Student: The target is primosomal replication protein N from Pseudomonadota: MNQLRLAATLAERDALRYTPAGVPVVNCILQYSGEAVEAQTPRQVEFAISAMGVGQVGQRLERLPLGTLLDCEGFLARKHRNSKALVFHITGCKAFEKD

The starting binder is an antibody Fv: VH: QVQLVQSGAEVKKPGASVKVSCKASGYIPPGLVINWVRQAPGQGLEWMGWIVVDEGRTDYAQKVQGRVTMTADTSTSTAYMDLRSLRSDDTAVYYCARSEDDVYNFYPDVWGQGTTVTVSS VL: DIVMTQTPLSLSVTPGQPASISCKSSQSLTYISGNNYLYWYLQKPGQPPQLLIYEGSYRESGVPDRFSGSGSGTDFTLKISRVEAEDVGIYYCMQSFGLPLTFGQGTKVEIK

Structure prediction before any mutation:
């Protein structure tokens, strides 16, 4: 099981690109800020994570304004087979309703 | 691992066509992309285009657009590059080179041995 | 097309000495995500090109650690810490940031 759900802000975005097969891809940076409880101790948690959307998700990420708060789901994978860096592959996302 | 074996050397006259083959063998994962890159004598490398073998989708460099056709036979894992209306400046070694069709791997990593095409009057 | 400019075009190196090759692109090859779409190849005499470095700094499997790549944006460098006889050949940088894929002019490295 490799599943991640993250509510985060679309902070930065690379230009839309395409695979050789013509599949759209958008790389982006998600920014998280929130509080977590660990061993009964609250702590502030802030981080940025590299993410990407492929296909329809990529097209959606391309159209969203930067700063949009997203409810994302997907999985983690290495950036390369020889890299320890991770990328969050977003398989679904929805912008939060303001109301 | 994956090996690419190309067809033999060709000698052609101006105005003719040449078709070079590139056979992939070994384990071939889905999303095989074959690049075609040529090198004129004493010159650098020039990318001509690529084909996504399973889908037949192609992209060609503008310089050869209209004169080149890249095809593939998925049953034999063989890609072909057909260059028409040959000119003397098409004399080169023609390489095929593999890329994987994934979100980060758009670069040639495994190369064939090269096919020398000589165009002379 | 993205123009790739290598310097020097020719390099004669005493065995065991370092070598450095520069590659400059006509536009940035680095995305905000940190990905560098820059690659280094070695073409040994009589052989096809072989991949040495991908994404600017990662060595391909089997490539000795005396080879290192660095740089970002428009300026990239390949270094060989101690040049050996089997390192002779022509070195090319290549970009996959945009189509067409383009190569530098090549740098011929010789032992002297």
């Amino acid at each position: 099981m490799n599943q991640l759900r993250l509510a985060a802000t679309l902070a930065e975005r690379d230009a839309l690109r395409y695979t050789p097969a013509g599949v759209p891809v958008v790389n982006c940076i998600l920014q998280y800020s929130g509080e977590a409880v660990e061993a009964q101790t609250p702590r502030q948690v802030e981080f940025a994570i590299s993410a990407m959307g492929v296909g329809q998700v990529g097209q959606r990420l391309e159209r969203l304004p930067l700063g949009t708060l997203l409810d994302c789901e997907g999985f983690l994978a290495r950036k390369h087979r020889n890299s320890k860096a991770l990328v969050f592959h977003i398989t679904g996302c929805k912008a939060f309703e303001k109301d | 691992q994956v090996q690419l074996v190309q067809s033999g050397a060709e000698v052609k006259k101006p105005g003719a066509s040449v078709k070079v083959s590139c056979k992939a063998s070994g384990y071939i994962p889905p999303g095989l992309v074959i690049n075609w890159v040529r090198q004129a004598p004493g010159q650098g490398l020039e990318w001509m285009g690529w084909i996504v073998v399973d889908e037949g989708r192609t992209d060609y460099a503008q310089k050869v657009q209209g004169r080149v056709t890249m095809t593939a036979d998925t049953s034999t894992s063989t890609a072909y590059m057909d260059l028409r209306s040959l000119r003397s400046d098409d004399t080169a070694v023609y390489y095929c080179a593999r890329s994987e069709d994934d979100v980060y791997n758009f670069y040639p990593d495994v190369w064939g041995q090269g096919t020398t095409v000589t165009v002379s009057s | 097309d993205i123009v790739m400019t290598q310097t020097p075009l020719s390099l004669s190196v005493t065995p065991g000495q370092p070598a450095s090759i520069s590659c400059k692109s006509s536009q940035s090859l680095t995305y905000i995500s940190g990905n560098n779409y820059l690659y280094w190849y070695l073409q040994k005499p009589g052989q096809p090109p072989q991949l040495l470095i991908y994404e600017g700094s990662y060595r391909e499997s089997g490539v000795p650690d005396r080879f290192s790549g660095s740089g970002s944006g428009t300026d990239f460098t390949l270094k060989i810490s101690r040049v050996e006889a089997e390192d002779v050949g022509i070195y090319y940088c290549m970009q996959s940031f945009g189509l067409p894929l383009t190569f530098g002019q090549g740098t011929k490295v010789e032992i002297k």

Where do they meet?

Tutor: The heavy chain surrounds target P20 and reaches M52, while the light chain meets E12, D14, R17 and the H80 to N82 loop. Binder residues carry H: or L:, numbered sequentially along each chain rather than by an antibody scheme; unprefixed residues are the target's. All structures and binding effects here are computed estimates awaiting experimental confirmation.

Student: Is the binder improved by D to E at position H:102 with Y to F at L:58?

Tutor: It appears not; predicted binding worsens sharply. Originally H:D102 grazes T19 and L:Y58 rests against H80. This candidate has no reliable modelled placement, so the contacts cannot explain the loss or single out either substitution.

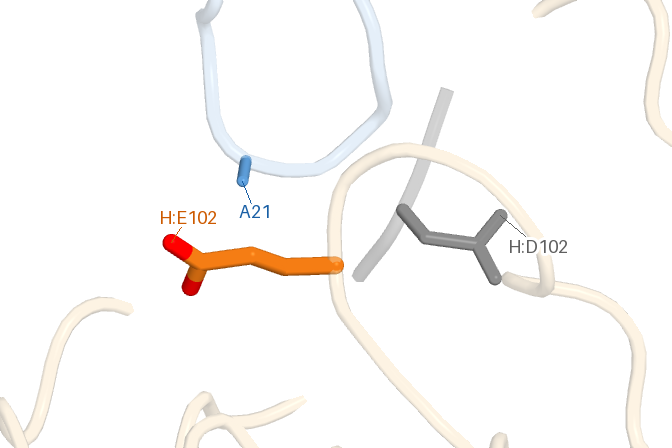
D to E at H:102 near target A21, with the old side chain gray, the new orange and the target blue. These views use one predicted model apiece and draw its polar contacts as dashes; a bond that most other predictions lack is treated as absent in the text.

Student: With F to L at position H:106, would the binder hold on more firmly?

Tutor: No, less firmly, by prediction. This CDR-H3 phenylalanine covers T19 and P20; leucine keeps only P20, although the L:G34 backbone gains a hydrogen bond to K79. A flat ring may fit here better than a branched chain.

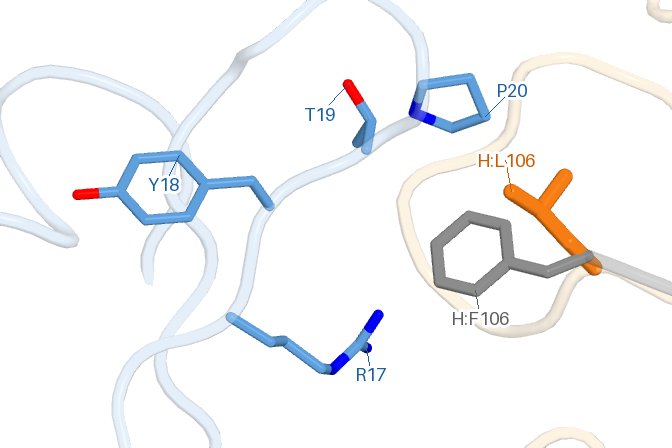
F to L at H:106, beside target R17 through P20.

Student: True or false: D to L at position H:101 loosens binding.

Tutor: True, and the predicted loss is large. The CDR-H3 aspartate hydrogen-bonds to T19 and touches P20, whereas the leucine candidate cannot be placed confidently. A greasy side chain probably sits poorly beside the threonine hydroxyl.

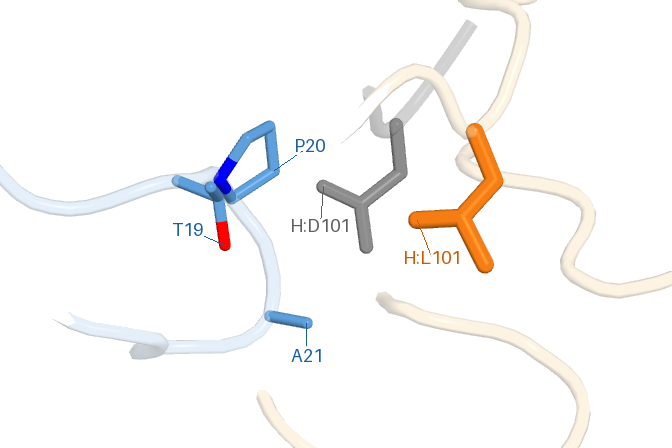
D to L at H:101, with target T19, P20 and A21.

Student: Tell me whether Y to G at position H:104 with Y to M at L:37 improves affinity.

Tutor: No, computed affinity is steady. Glycine gives up the tyrosine's contact with M52 but hydrogen-bonds to R17 through its backbone, while methionine loses the bond from L:Y37 to R17. Gains and losses may cancel.

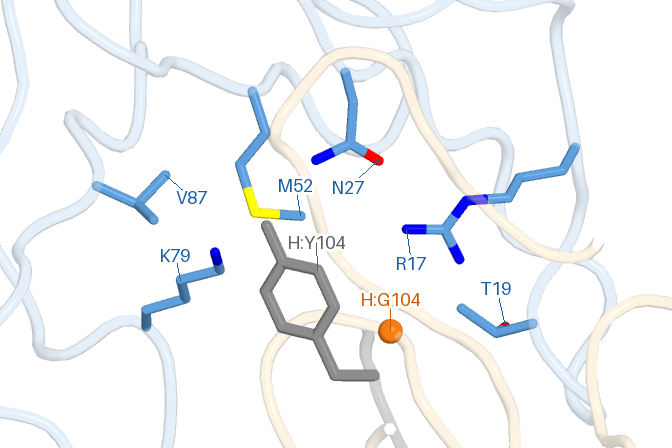
Y to G at H:104, with target R17 and M52.

Student: How would Y to E at position H:104, F to H at H:106 and I to H at L:32 change engagement?

Tutor: Modelled engagement is about unchanged. Glutamate keeps M52 and forms a salt bridge with R17. H:H106 retains P20 but loses T19, and L:H32 hydrogen-bonds to E12 while preserving the D14 contacts. The new polar pairings may offset lost packing.

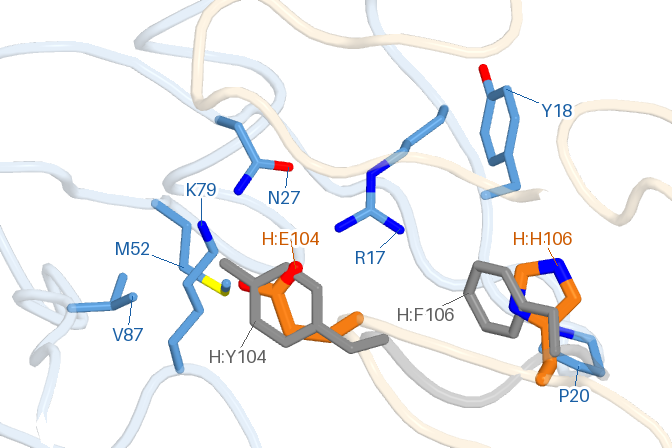
Y to E at H:104 and F to H at H:106, with target R17, P20 and M52.

Student: Is the effect of W to L at position H:50 with R to Y at H:57 positive, negative or null?

Tutor: Strongly negative, in the prediction. Within CDR-H2, tryptophan lies against P20, while arginine bonds to that proline's backbone and touches A21 and G22. No trustworthy pose emerges after the substitutions. Aromatic faces suit proline rings, but either change could be responsible.

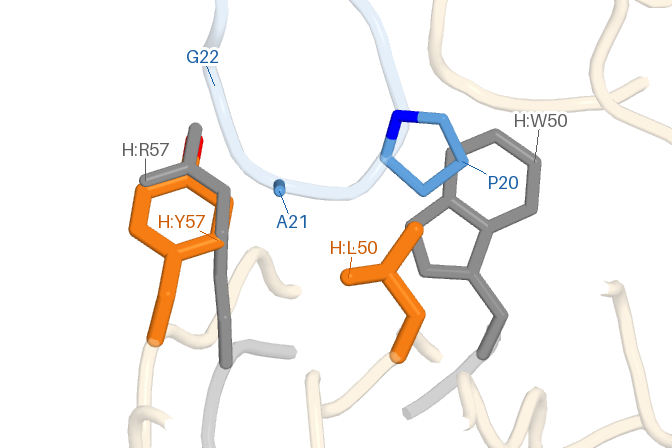
W to L at H:50 and R to Y at H:57, by target P20, A21 and G22.

Student: Is the binder improved by D to N at position H:101, Y to F at H:104 and Y to V at L:54?

Tutor: It appears not; predicted binding hardly moves. Asparagine loses T19 and P20, while phenylalanine spreads from M52 onto hydrophobic V25 and V54. The framework valine keeps H80 but loses the N82 bond. Nearby, the L:R59 backbone picks up N82 and L:E55 leaves H80. The aspartate's contacts thus seem dispensable in this combination.

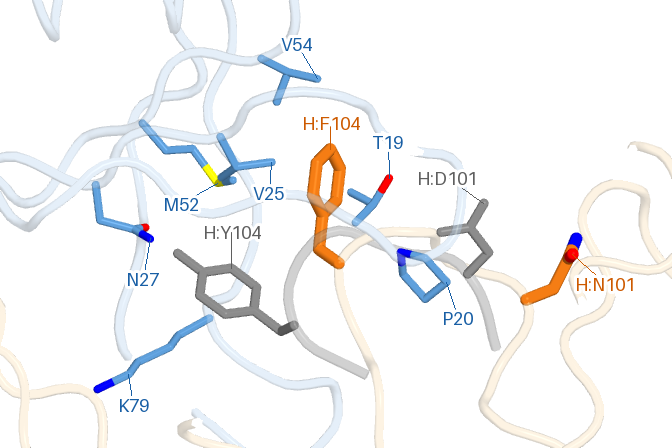
Y to F at H:104 and D to N at H:101, with target T19, V25, M52 and V54.

Student: Would V to L at position H:103 with Y to K at H:104 give a firmer hold?

Tutor: No, the expected hold is about the same. Leucine trades R17 and M52 for V54, and lysine leaves M52 for K79. The light chain gains contacts with R17, perhaps compensating.

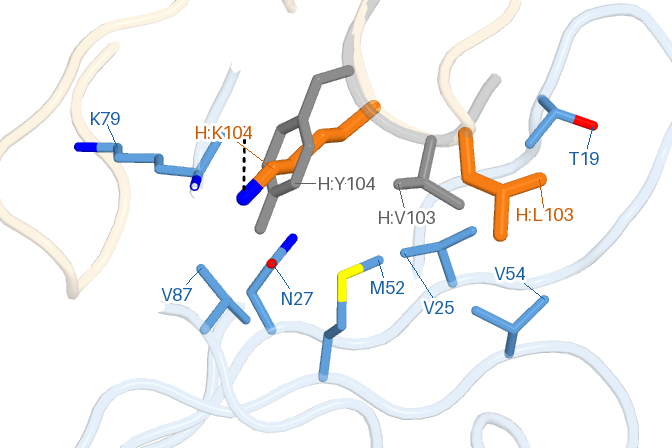
V to L at H:103 and Y to K at H:104, among target M52, V54 and K79.

Student: True or false: R to E at position H:57 with D to I at H:101 loosens binding.

Tutor: True; predicted binding is far weaker, with no dependable pose. The original side chains hydrogen-bond to the P20 backbone and T19. Glutamate cannot donate arginine's bond, and isoleucine again makes H:101 hydrophobic, so both are plausible causes.

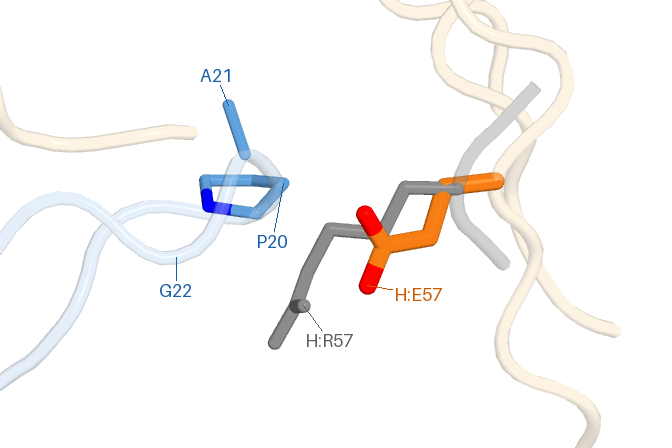
R to E at H:57, beside target P20, A21 and G22.

Student: Does I to N at position L:32 improve affinity?

Tutor: No, computed affinity drops. This CDR-L1 isoleucine leans on E12 and D14, and its backbone bonds to D14. The asparagine candidate's placement is uncertain, but a small polar amide may replace that packing poorly. The starting binder remains the working design.

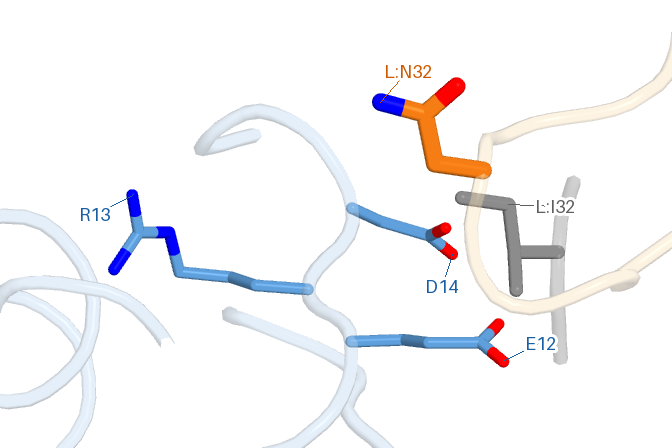
I to N at L:32, with target E12, R13 and D14.

Student: How would I to V at position L:32 change engagement?

Tutor: It greatly strengthens modelled engagement, and this becomes the working design. Valine keeps the E12 and D14 contacts and adds C28 and I29. One carbon smaller, it probably settles closer to that strand. Elsewhere, H:D102 gains contacts with H80 and R81, while L:E55 loses its hydrogen bond to H80.

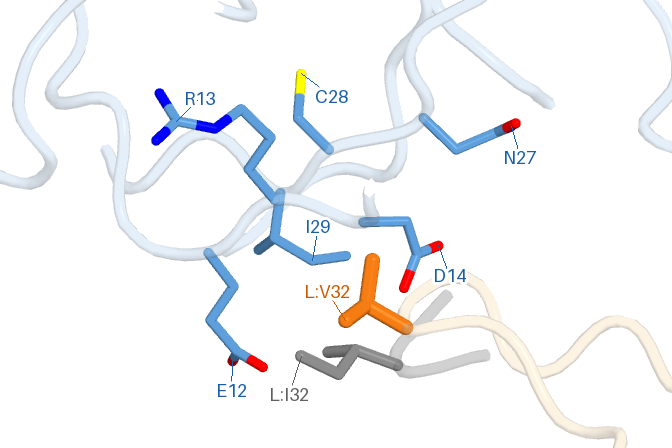
I to V at L:32, with target E12, D14, C28 and I29.

Student: Is the effect of E to Q at position H:55, V to Y at H:103 and Y to P at L:37 positive, negative or null?

Tutor: Positive, by prediction, and all three carry forward. Glutamine rests on A21, which glutamate only brushes. H:V103 touches K79 in the working design, whereas the larger tyrosine spans A77, R78 and H80. Proline gives up the R17 hydrogen bond. Broader packing may outweigh that loss, though no substitution can be credited alone.

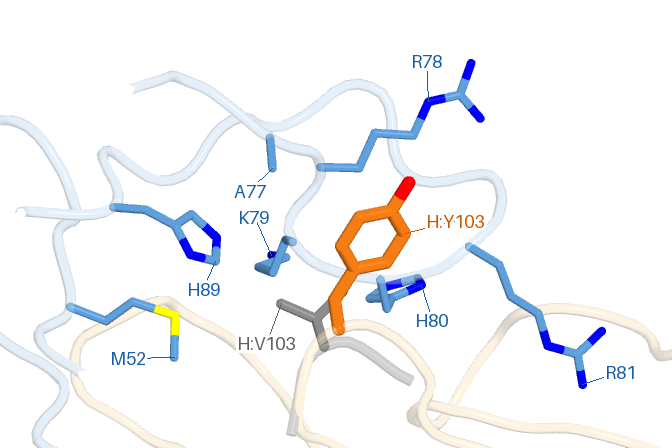
V to Y at H:103, alongside target A77 through R81.

Student: Is the binder improved by E to Y at position H:100 with Y to N at H:103?

Tutor: It appears so; predicted binding improves, and both join the working design. Glutamate has no stable contact, but H:Y100 lies against R81, and aromatic rings suit arginine's flat, charged tip. Asparagine exchanges packing for hydrogen bonds to H89 and the R78 backbone. Together these seem to outweigh a lost salt bridge between H:D102 and R81.

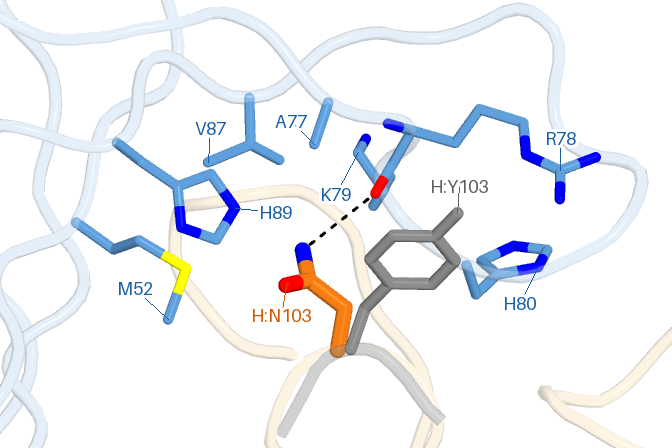
Y to N at H:103, with target R78, H80 and H89.

Student: With Q to L at position H:55, would the binder hold more firmly?

Tutor: No, about as firmly in the model, so glutamine stays. Both side chains touch A21, suggesting that this contact does not need the amide.

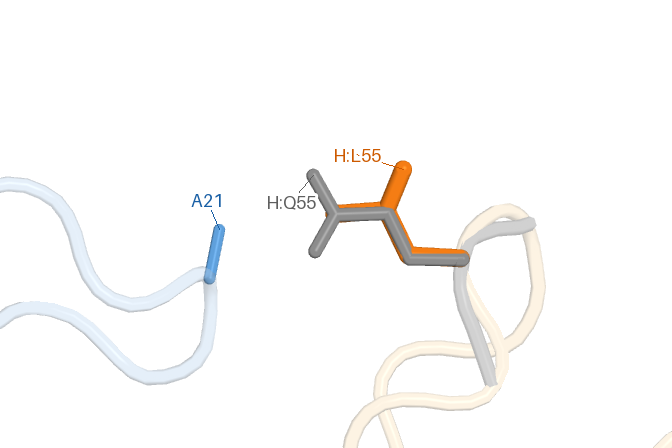
Q to L at H:55, next to target A21.

Student: True or false: Y to W at position H:100, S to I at L:33 and E to Y at L:60 together loosen binding.

Tutor: True, predicted binding is weaker. Tryptophan keeps R81. Isoleucine abandons serine's backbone bond to K79 for the E12 to D14 and N27 to I29 stretches, while L:V32 loses packing against D14. L:Y60 forfeits the salt bridge to R81, although H:D109 gains one, and H:R57 loses some packing. The shifted loop or lost charge may be responsible.

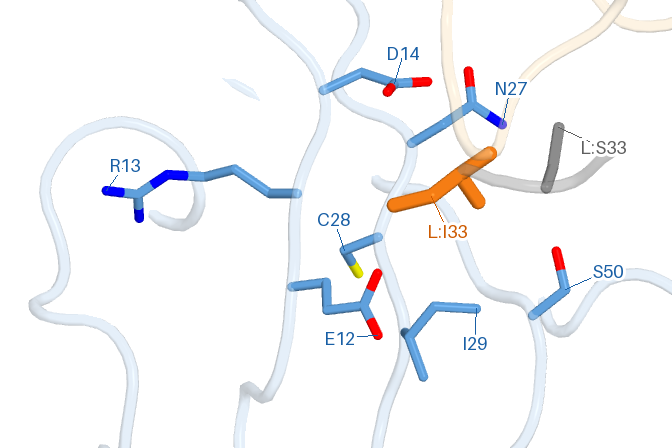
S to I at L:33, with target E12 to D14 and N27 to I29.

Student: Which candidate ranks best overall?

Tutor: The working design with H:Q55, H:Y100, H:N103, L:V32 and L:P37. Its modelled interface is confident, and it is predicted to bind far better than the start: VH: QVQLVQSGAEVKKPGASVKVSCKASGYIPPGLVINWVRQAPGQGLEWMGWIVVDQGRTDYAQKVQGRVTMTADTSTSTAYMDLRSLRSDDTAVYYCARSYDDNYNFYPDVWGQGTTVTVSS VL: DIVMTQTPLSLSVTPGQPASISCKSSQSLTYVSGNNPLYWYLQKPGQPPQLLIYEGSYRESGVPDRFSGSGSGTDFTLKISRVEAEDVGIYYCMQSFGLPLTFGQGTKVEIK

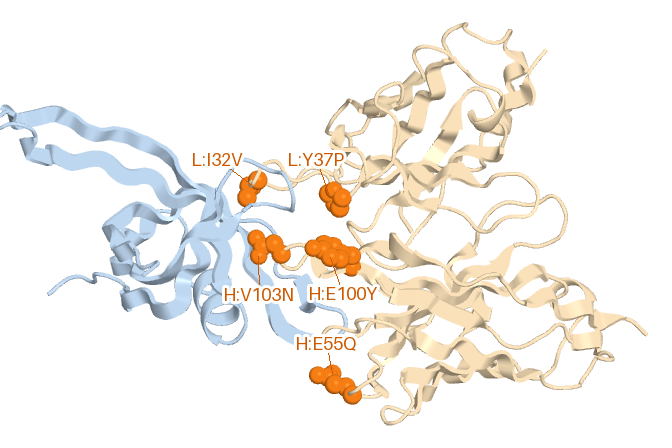
The final complex, with the target pale blue, the binder pale orange and side chains differing from the start as orange spheres.

Student: What does this target want from a binder?

Tutor: The predictions favor enclosing P20 with aromatic H:W50 and H:F106, plus a hydrogen-bond donor at H:57. They favor compact, hydrophobic valine at L:32 against D14, C28 and I29, the clearest single gain. Around R78 to R81 and H89, they favor an aromatic at H:100, an amide at H:103 and an acid at L:60, though that evidence comes from combined substitutions. H:55 tolerates leucine, and H:104 accepts varied side chains in combinations on the starting binder. They argue against aliphatic residues at H:101, leucine at H:106, asparagine at L:32, and giving up H:W50 and H:R57 together.